# Mutating a minibinder against a Halobacteriales sporulation regulator-like protein

The binder covers a surface built around one target helix, where a hydrophobic patch lies beside arginines and a glutamate. The site extends to the polar N-terminal region and to several residues farther along the chain. The target is a sporulation regulator-like protein from Halobacteriales, and the binder is an 81-residue minibinder that meets it with its first helix, a loop and four strands.

Target sequence: MNIESPSTEAADAIADMWVELARGQRAHGSHLHAEENRRTIREAVVRDIITDGLLVARDEAGDLAGFVMFGPESEQYAQDVSRGIVRNLVVRPERRDEGIGGALLDAAENALRAEGFDVVSLSVLADNDGARRFYERHGYTPQRLDLEKRLESDSHKSTGW

Starting binder sequence: HLTKMERVKKKLEREAKRNPDVAIKMADLTDENGDEYLLVLFLIKNPDGSVDATAAKVTQAGRVYQVKDTKGAHELIKAKQ

Modelled complex:
């Protein structure tokens, strides 16, 4: 298993893996469309490959097993720490539970540490218990909760339906 | 011992030779505060023949941010060259 910076020739394969992840995340309550975002993620993938914000895991046969995307967290306000973010961490379903996710995450953390970030942040869907346990095992703890509420139309409330 | 800007420039040269579907343009620029940065524009050919554009800014500190105004980025790079 090699963790490496890929060529942009890998961008389509990486975008396909992202689309499959996004599709599967629907089961955990994700609002993201999958295929409709393929061109958007492909652009981000190309950009991140060239700017060293993306690493892949390849097996000994050279096959792509997973990838991680990371970089600075966008900041509007000054903070007392510099925050890096892991935006995507993806392992092919048939390659899970082989330690690949941990290797990718460790490589991203090492890269962010080398760039001088003080902390690493990420988001996980609340209903994705497997991912939550994975990140807890790697030392992540909740820092912020992202909450949502369905809004009812006023016509529903006034009619009492 | 290469800076992030130097690594990006080096990888850009390598990818320009390797992948004909990605064209890359860049310029060294100065922002409104006088800080130097590298602006990179990526032109990406899709299977249907259309071309997408995306852009990035690499700071002196080595931080990389997406630049959403790709037309403005293209104009800035042209003006520098």
């Amino acid at each position: 298993m090699n963790i490496e910076s890929p060529s942009t020739e890998a961008a389509d394969a990486i975008a396909d893996m992202w689309v499959e992840l996004a599709r599967g995340q629907r089961a955990h309550g994700s609002h993201l469309h999958a295929e409709e975002n393929r061109r958007t993620i492909r652009e981000a993938v190309v950009r991140d490959i060239i700017t060293d914000g993306l690493l892949v895991a390849r097996d000994e046969a050279g096959d792509l097993a997973g990838f991680v995307m990371f970089g600075p967290e966008s900041e509007q306000y000054a903070q007392d720490v510099s925050r890096g973010i892991v935006r995507n961490l993806v392992v092919r379903p048939e390659r899970r539970d082989e330690g690949i996710g941990g290797a990718l995450l460790d490589a991203a953390e090492n890269a962010l540490r080398a760039e001088g970030f003080d902390v690493v942040s990420l988001s996980v869907l609340a209903d994705n218990d497997g991912a939550r346990r994975f990140y807890e095992r790697h030392g992540y703890t909740p820092q912020r909760l992202d909450l949502e509420k369905r809004l009812e139309s006023d016509s529903h409330k006034s009619t009492g339906w | 011992h290469l800076t992030k800007m130097e690594r990006v420039k080096k990888k850009l040269e390598r990818e320009a030779k390797r992948n004909p579907d990605v064209a890359i343009k860049m310029a060294d620029l100065t922002d409104e505060n006088g800080d130097e940065y590298l602006l990179v524009l990526f032109l990406i050919k899709n299977p249907d023949g259309s071309v997408d554009a995306t852009a990035a800014k690499v700071t002196q500190a080595g931080r990389v941010y997406q630049v959403k105004d790709t037309k403005g980025a293209h104009e800035l790079i042209k003006a520098k060259q």

All structures and effects on binding described here come from computation, and none is measured. Each trial mutates the incumbent, the best design so far.

## Trial 1: glutamine 66 to lysine and aspartate 69 to asparagine

Changing glutamine 66 to lysine and aspartate 69 to asparagine leaves predicted binding about the same. On strand 4, Lys66 rests against target Arg47 as the glutamine does, although it brings like charges together. Loop position 69 has no lasting target contact in either form. The starting design remains the incumbent.

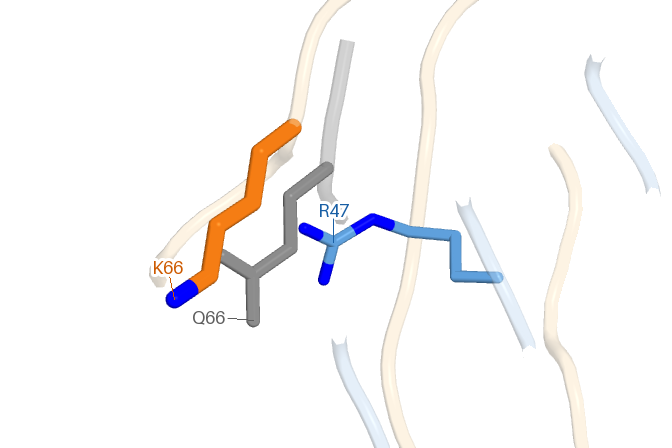
Glutamine 66 to lysine beside target Arg47, with the old side chain in gray, the new one in orange and target residues in blue. The close-ups each come from a single predicted structure, whose polar contacts are dashed; the text counts only contacts that most of the models share.

## Trial 2: phenylalanine 42 to tryptophan

The variant carrying phenylalanine 42 to tryptophan underperforms in silico. Phe42, on strand 2, lies against target Arg47 and Ile50. Tryptophan also reaches target Val46 and Thr51, but binder Val22 loses its contact with Val46. The larger ring may disturb neighboring packing even as it touches more of the target. Phe42 stays.

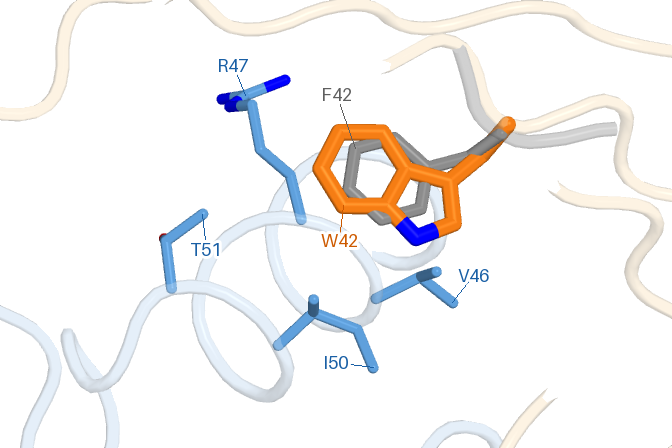
Phenylalanine 42 to tryptophan, with target Val46, Arg47, Ile50 and Thr51.

## Trial 3: valine 22 to alanine and aspartate 52 to threonine

Together, valine 22 to alanine and aspartate 52 to threonine are predicted to diminish binding. On strand 1, alanine gives up the valine's contact with target Val46. On strand 3, threonine still touches target Glu43 and removes a like-charge pairing there, but it forfeits the salt bridge from binder Asp52 to target Arg39. Either loss could be responsible, and neither mutation is kept.

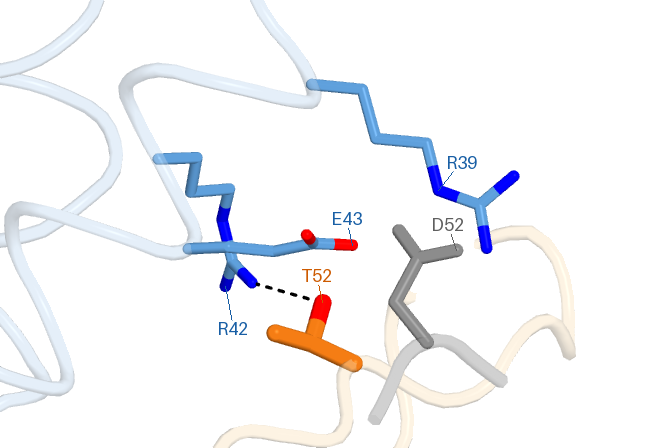
Binder aspartate 52 to threonine, with target Arg39, Arg42 and Glu43.

## Trial 4: phenylalanine 42 to glutamate and asparagine 46 to glycine

With phenylalanine 42 to glutamate and asparagine 46 to glycine, the design is expected to be a far weaker binder. In the incumbent, Phe42 meets target Arg47 and Ile50, and Asn46 meets target Arg39. The variant cannot be placed reliably on the target, so its contacts are unknown. Burying a carboxylate may be costly, and glycine may loosen strand 2, but the trial does not separate these effects. Both mutations are dropped.

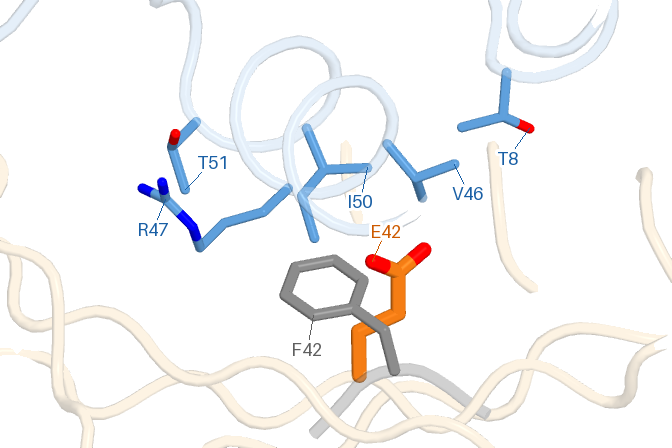
Phenylalanine 42 to glutamate, with target Thr8, Val46, Arg47, Ile50 and Thr51.

## Trial 5: phenylalanine 42 to glutamine

Predicted binding is far weaker with phenylalanine 42 to glutamine alone. Again no dependable binding geometry emerges, this time from a single uncharged replacement. The likely reading is that target Ile50 and the aliphatic stem of Arg47 need a nonpolar partner, a role an amide fills poorly. The incumbent stands.

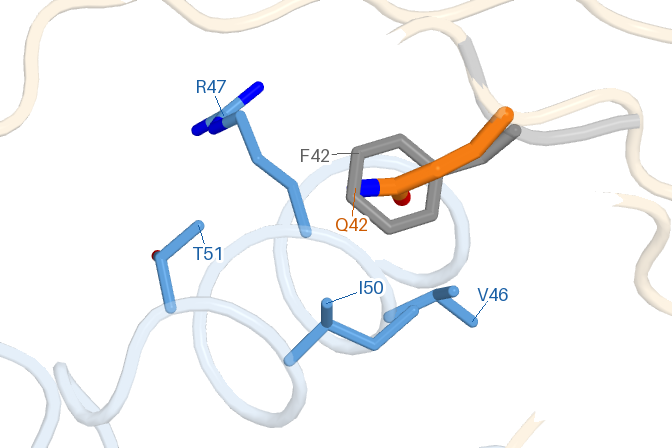
Phenylalanine 42 to glutamine, with target Val46, Arg47, Ile50 and Thr51.

## Trial 6: phenylalanine 42 to tyrosine and glutamine 66 to tyrosine

The pairing of phenylalanine 42 to tyrosine with glutamine 66 to tyrosine underperforms in silico by a wide margin. Both original side chains touch target Arg47, while the variant's placement is too uncertain to interpret. A hydroxyl may be unwelcome in the hydrophobic patch, or a ring at position 66 may crowd the arginine. Neither mutation can be blamed alone, and neither is kept.

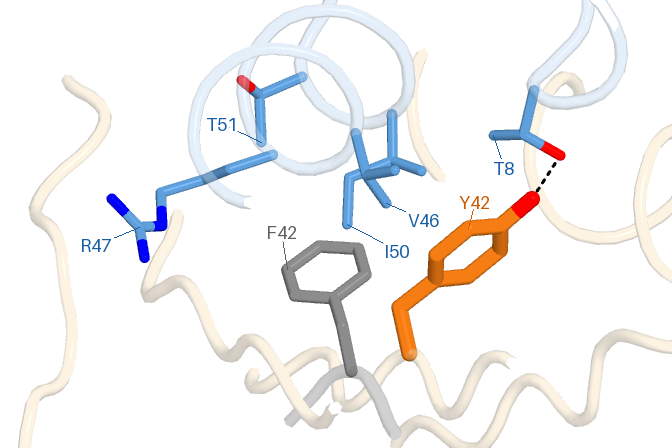
Phenylalanine 42 to tyrosine, with target Thr8, Val46, Arg47, Ile50 and Thr51.

## Trial 7: aspartate 21 to lysine

Mutating aspartate 21 to lysine is predicted to boost binding. The aspartate, in the loop after helix 1, has no consistent partner on the target, whereas lysine forms a salt bridge with target Asp12. Binder Asn19 also gains a hydrogen bond to the backbone of target Thr8, and Phe42 picks up target Val46. A long, positive side chain plausibly suits this acidic edge better than a carboxylate does. This variant becomes the incumbent.

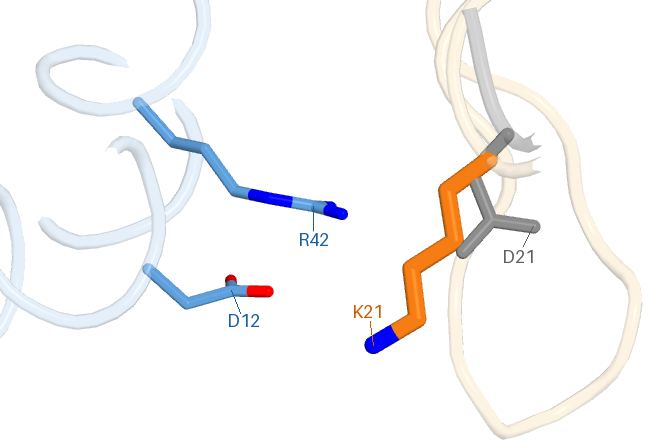
Aspartate 21 to lysine, with target Asp12 and Arg42.

## Trial 8: isoleucine 24 to threonine

With isoleucine 24 to threonine, the design outperforms the incumbent in silico. Ile24, on strand 1, leans on target Ile50, while the smaller threonine makes no persistent target contact. Nothing is gained elsewhere, so the contacts do not explain the improvement. Thr24 is carried forward with Lys21.

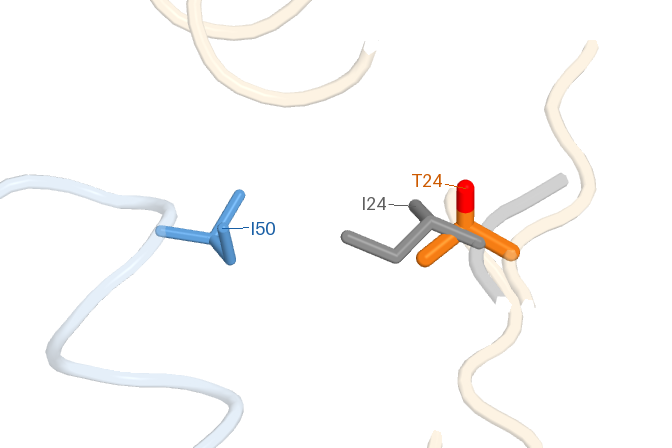
Isoleucine 24 to threonine, with target Ile50.

## Trial 9: alanine 53 to glycine and valine 58 to lysine

Combining alanine 53 to glycine with valine 58 to lysine makes predicted binding much weaker. Both sit on strand 3. Position 53 only grazes target Glu43 before and after, and lysine loses the valine's faint touch on target Thr51.

Larger changes appear on binder helix 1, where Lys4 loses its hydrogen bond to the backbone of target Thr51, Val8 parts from that threonine, and Arg7 loses its salt bridge with target Asp52. A more flexible strand or the added charge might shift the helix. The pair is discarded.

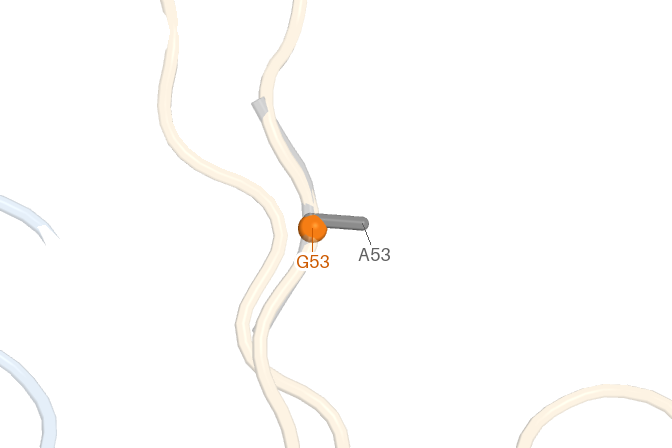
Alanine 53 to glycine, with no target residue near enough to be drawn.

## Trial 10: phenylalanine 42 to isoleucine

The mutation phenylalanine 42 to isoleucine performs on a par with the incumbent in silico. Isoleucine retains contact with target Val46 and Ile50 but lets go of Arg47. On helix 1, Arg18 gains contact with target Ser7 and Glu9, while Lys11 loses its salt bridge with target Asp52. Hydrophobic character of a suitable size appears to matter more at position 42 than aromaticity. The incumbent keeps Phe42.

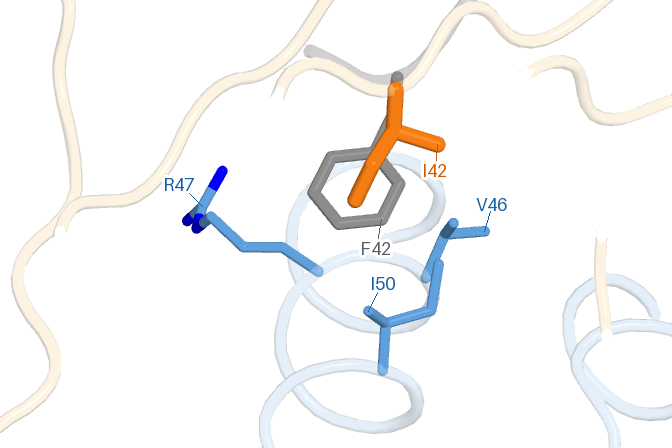
Phenylalanine 42 to isoleucine, with target Val46, Arg47 and Ile50.

## Trial 11: phenylalanine 42 to lysine and alanine 55 to leucine

Introducing phenylalanine 42 to lysine and alanine 55 to leucine is predicted to diminish binding sharply. The variant yields no trustworthy arrangement with the target. Lysine would put a positive charge beside target Val46, Ile50 and the already positive Arg47, which seems a poor match. Ala55, on strand 3, only brushes Arg47, but the bulk of leucine could add its own cost. Neither mutation is retained.

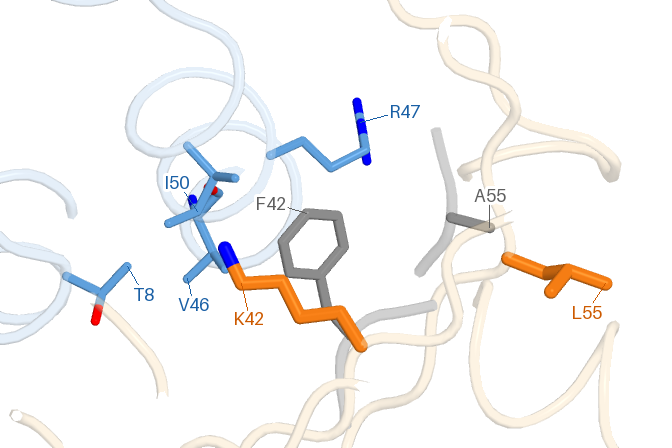
Phenylalanine 42 to lysine and alanine 55 to leucine, superimposed on the earlier design's pose, with target Thr8, Val46, Arg47 and Ile50.

## Trial 12: lysine 11 to phenylalanine

A much weaker binder is expected from lysine 11 to phenylalanine. From helix 1, Lys11 hydrogen-bonds to target Ser5 and the backbone of Ile49, forms a salt bridge with target Asp52, and lies along Ile50. Phenylalanine offers only nonpolar contact with Ile49 and Ile50. This site seems to reward both parts of lysine, the hydrocarbon stem and the charged tip that donates hydrogen bonds. Lys11 stays.

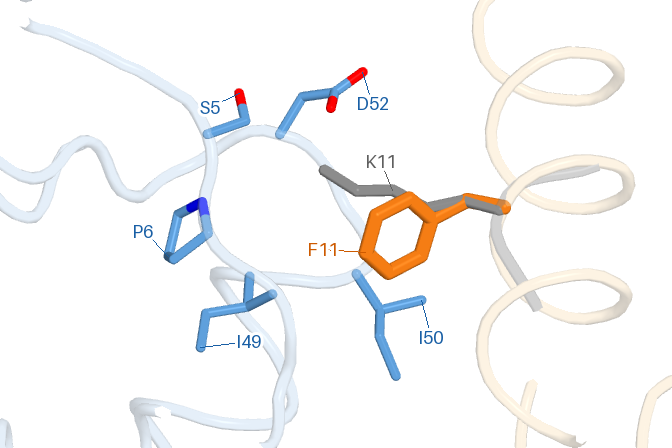
Lysine 11 to phenylalanine, with target Ser5, Pro6, Ile49, Ile50 and Asp52.

## Trial 13: valine 64 to threonine

Predicted binding is essentially unchanged by valine 64 to threonine. On strand 4, either side chain sits against target Thr51. Both are beta-branched and similar in size, so shape may count for more than polarity here. The incumbent keeps Val64.

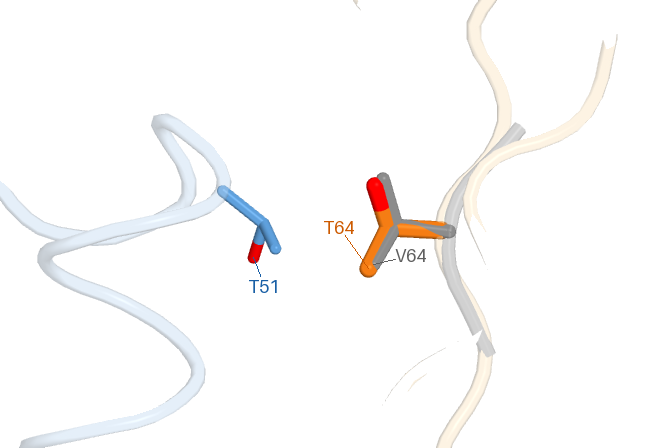
Valine 64 to threonine, with target Thr51.

## Trial 14: leucine 12 to alanine and asparagine 19 to aspartate

With leucine 12 to alanine and asparagine 19 to aspartate, predicted binding is stronger. On helix 1, alanine preserves little of the leucine's contact with target Ile50. In the following loop, Asp19 keeps a hydrogen bond to target Thr8 and exchanges one to the backbone of Thr8 for one to the backbone of Glu9. Carboxylates often pair well with the exposed backbone amides at the start of a helix, which may apply here.

Binder Lys11 and Arg18 gain hydrogen bonds to the target's Pro6 backbone and Ser7, respectively, while the salt bridges made by Lys11 and Lys21 disappear. A closer fit to the N-terminal region may outweigh those losses, though the credit cannot be assigned to either mutation. Both enter the incumbent.

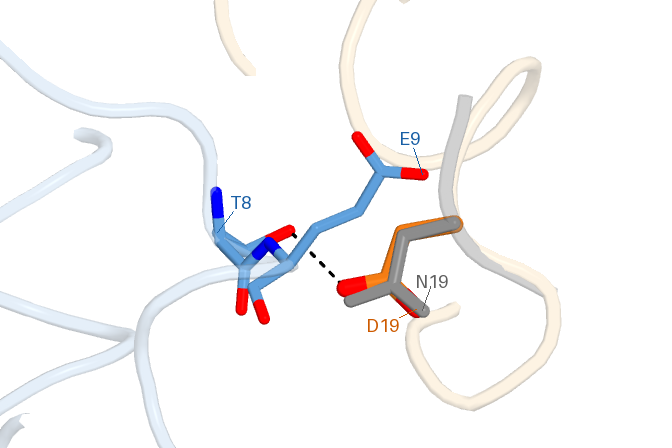
Asparagine 19 to aspartate, with target Thr8 and Glu9.

## Trial 15: arginine 7 to lysine

After arginine 7 to lysine, the design is expected to bind about as well as the incumbent. Arg7, on helix 1, forms a salt bridge with target Asp52, which the shorter lysine scarcely reaches. That bridge appears dispensable, at least while a positive charge remains nearby. The mutation is not adopted.

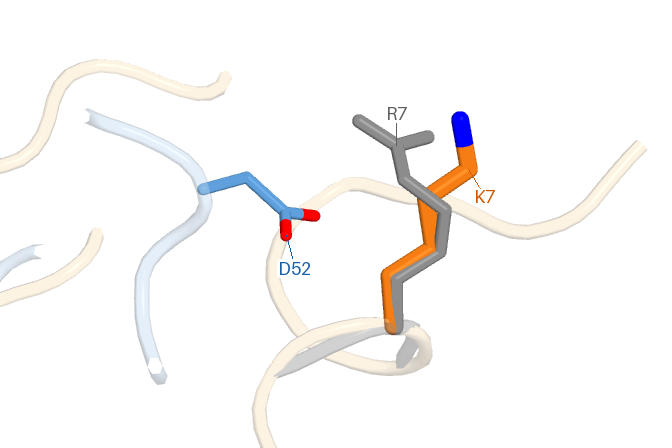
Arginine 7 to lysine, with target Asp52.

## The resulting design

The best design overall comes from trial 14 and combines leucine 12 to alanine, asparagine 19 to aspartate, aspartate 21 to lysine and isoleucine 24 to threonine. It far outperforms the starting design in silico, and its interface is predicted with confidence.

Final binder sequence: HLTKMERVKKKAEREAKRDPKVATKMADLTDENGDEYLLVLFLIKNPDGSVDATAAKVTQAGRVYQVKDTKGAHELIKAKQ

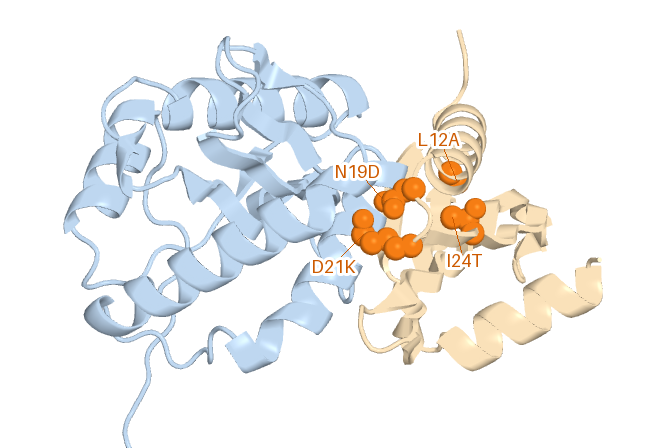
The whole final complex, with the target in pale blue, the binder in pale orange and the side chains that differ from the start as orange spheres.

## What this target wants from a binder

The predictions favor a hydrophobic center over target Val46 and Ile50, supplied by binder Val22, Phe42 and Ile44. At position 42, phenylalanine and isoleucine serve about equally well. Added nonpolar bulk is not automatically useful, since the best design has smaller residues than the start at positions 12 and 24.

Around this center, they favor polar side chains matched to the target. Binder Lys11 donates hydrogen bonds to target Ser5 and nearby backbone, and Glu15, Arg18 and Asp19 engage target Ser7 through Glu9. Lysine is preferred to aspartate at position 21, although its salt bridge is absent from the final complex. Binder Lys4 and Asp52 pair with target Glu115 and Arg39, respectively, but neither is tested alone. Positions 7 and 64 tolerate conservative changes.

The predictions argue against glutamine or tryptophan at position 42 and phenylalanine at position 11. With less certainty, because the mutations come in pairs, they also disfavor a charge or tyrosine at position 42, trimming Val22 while removing the binder's Asp52 carboxylate, and combining glycine at position 53 with lysine at position 58.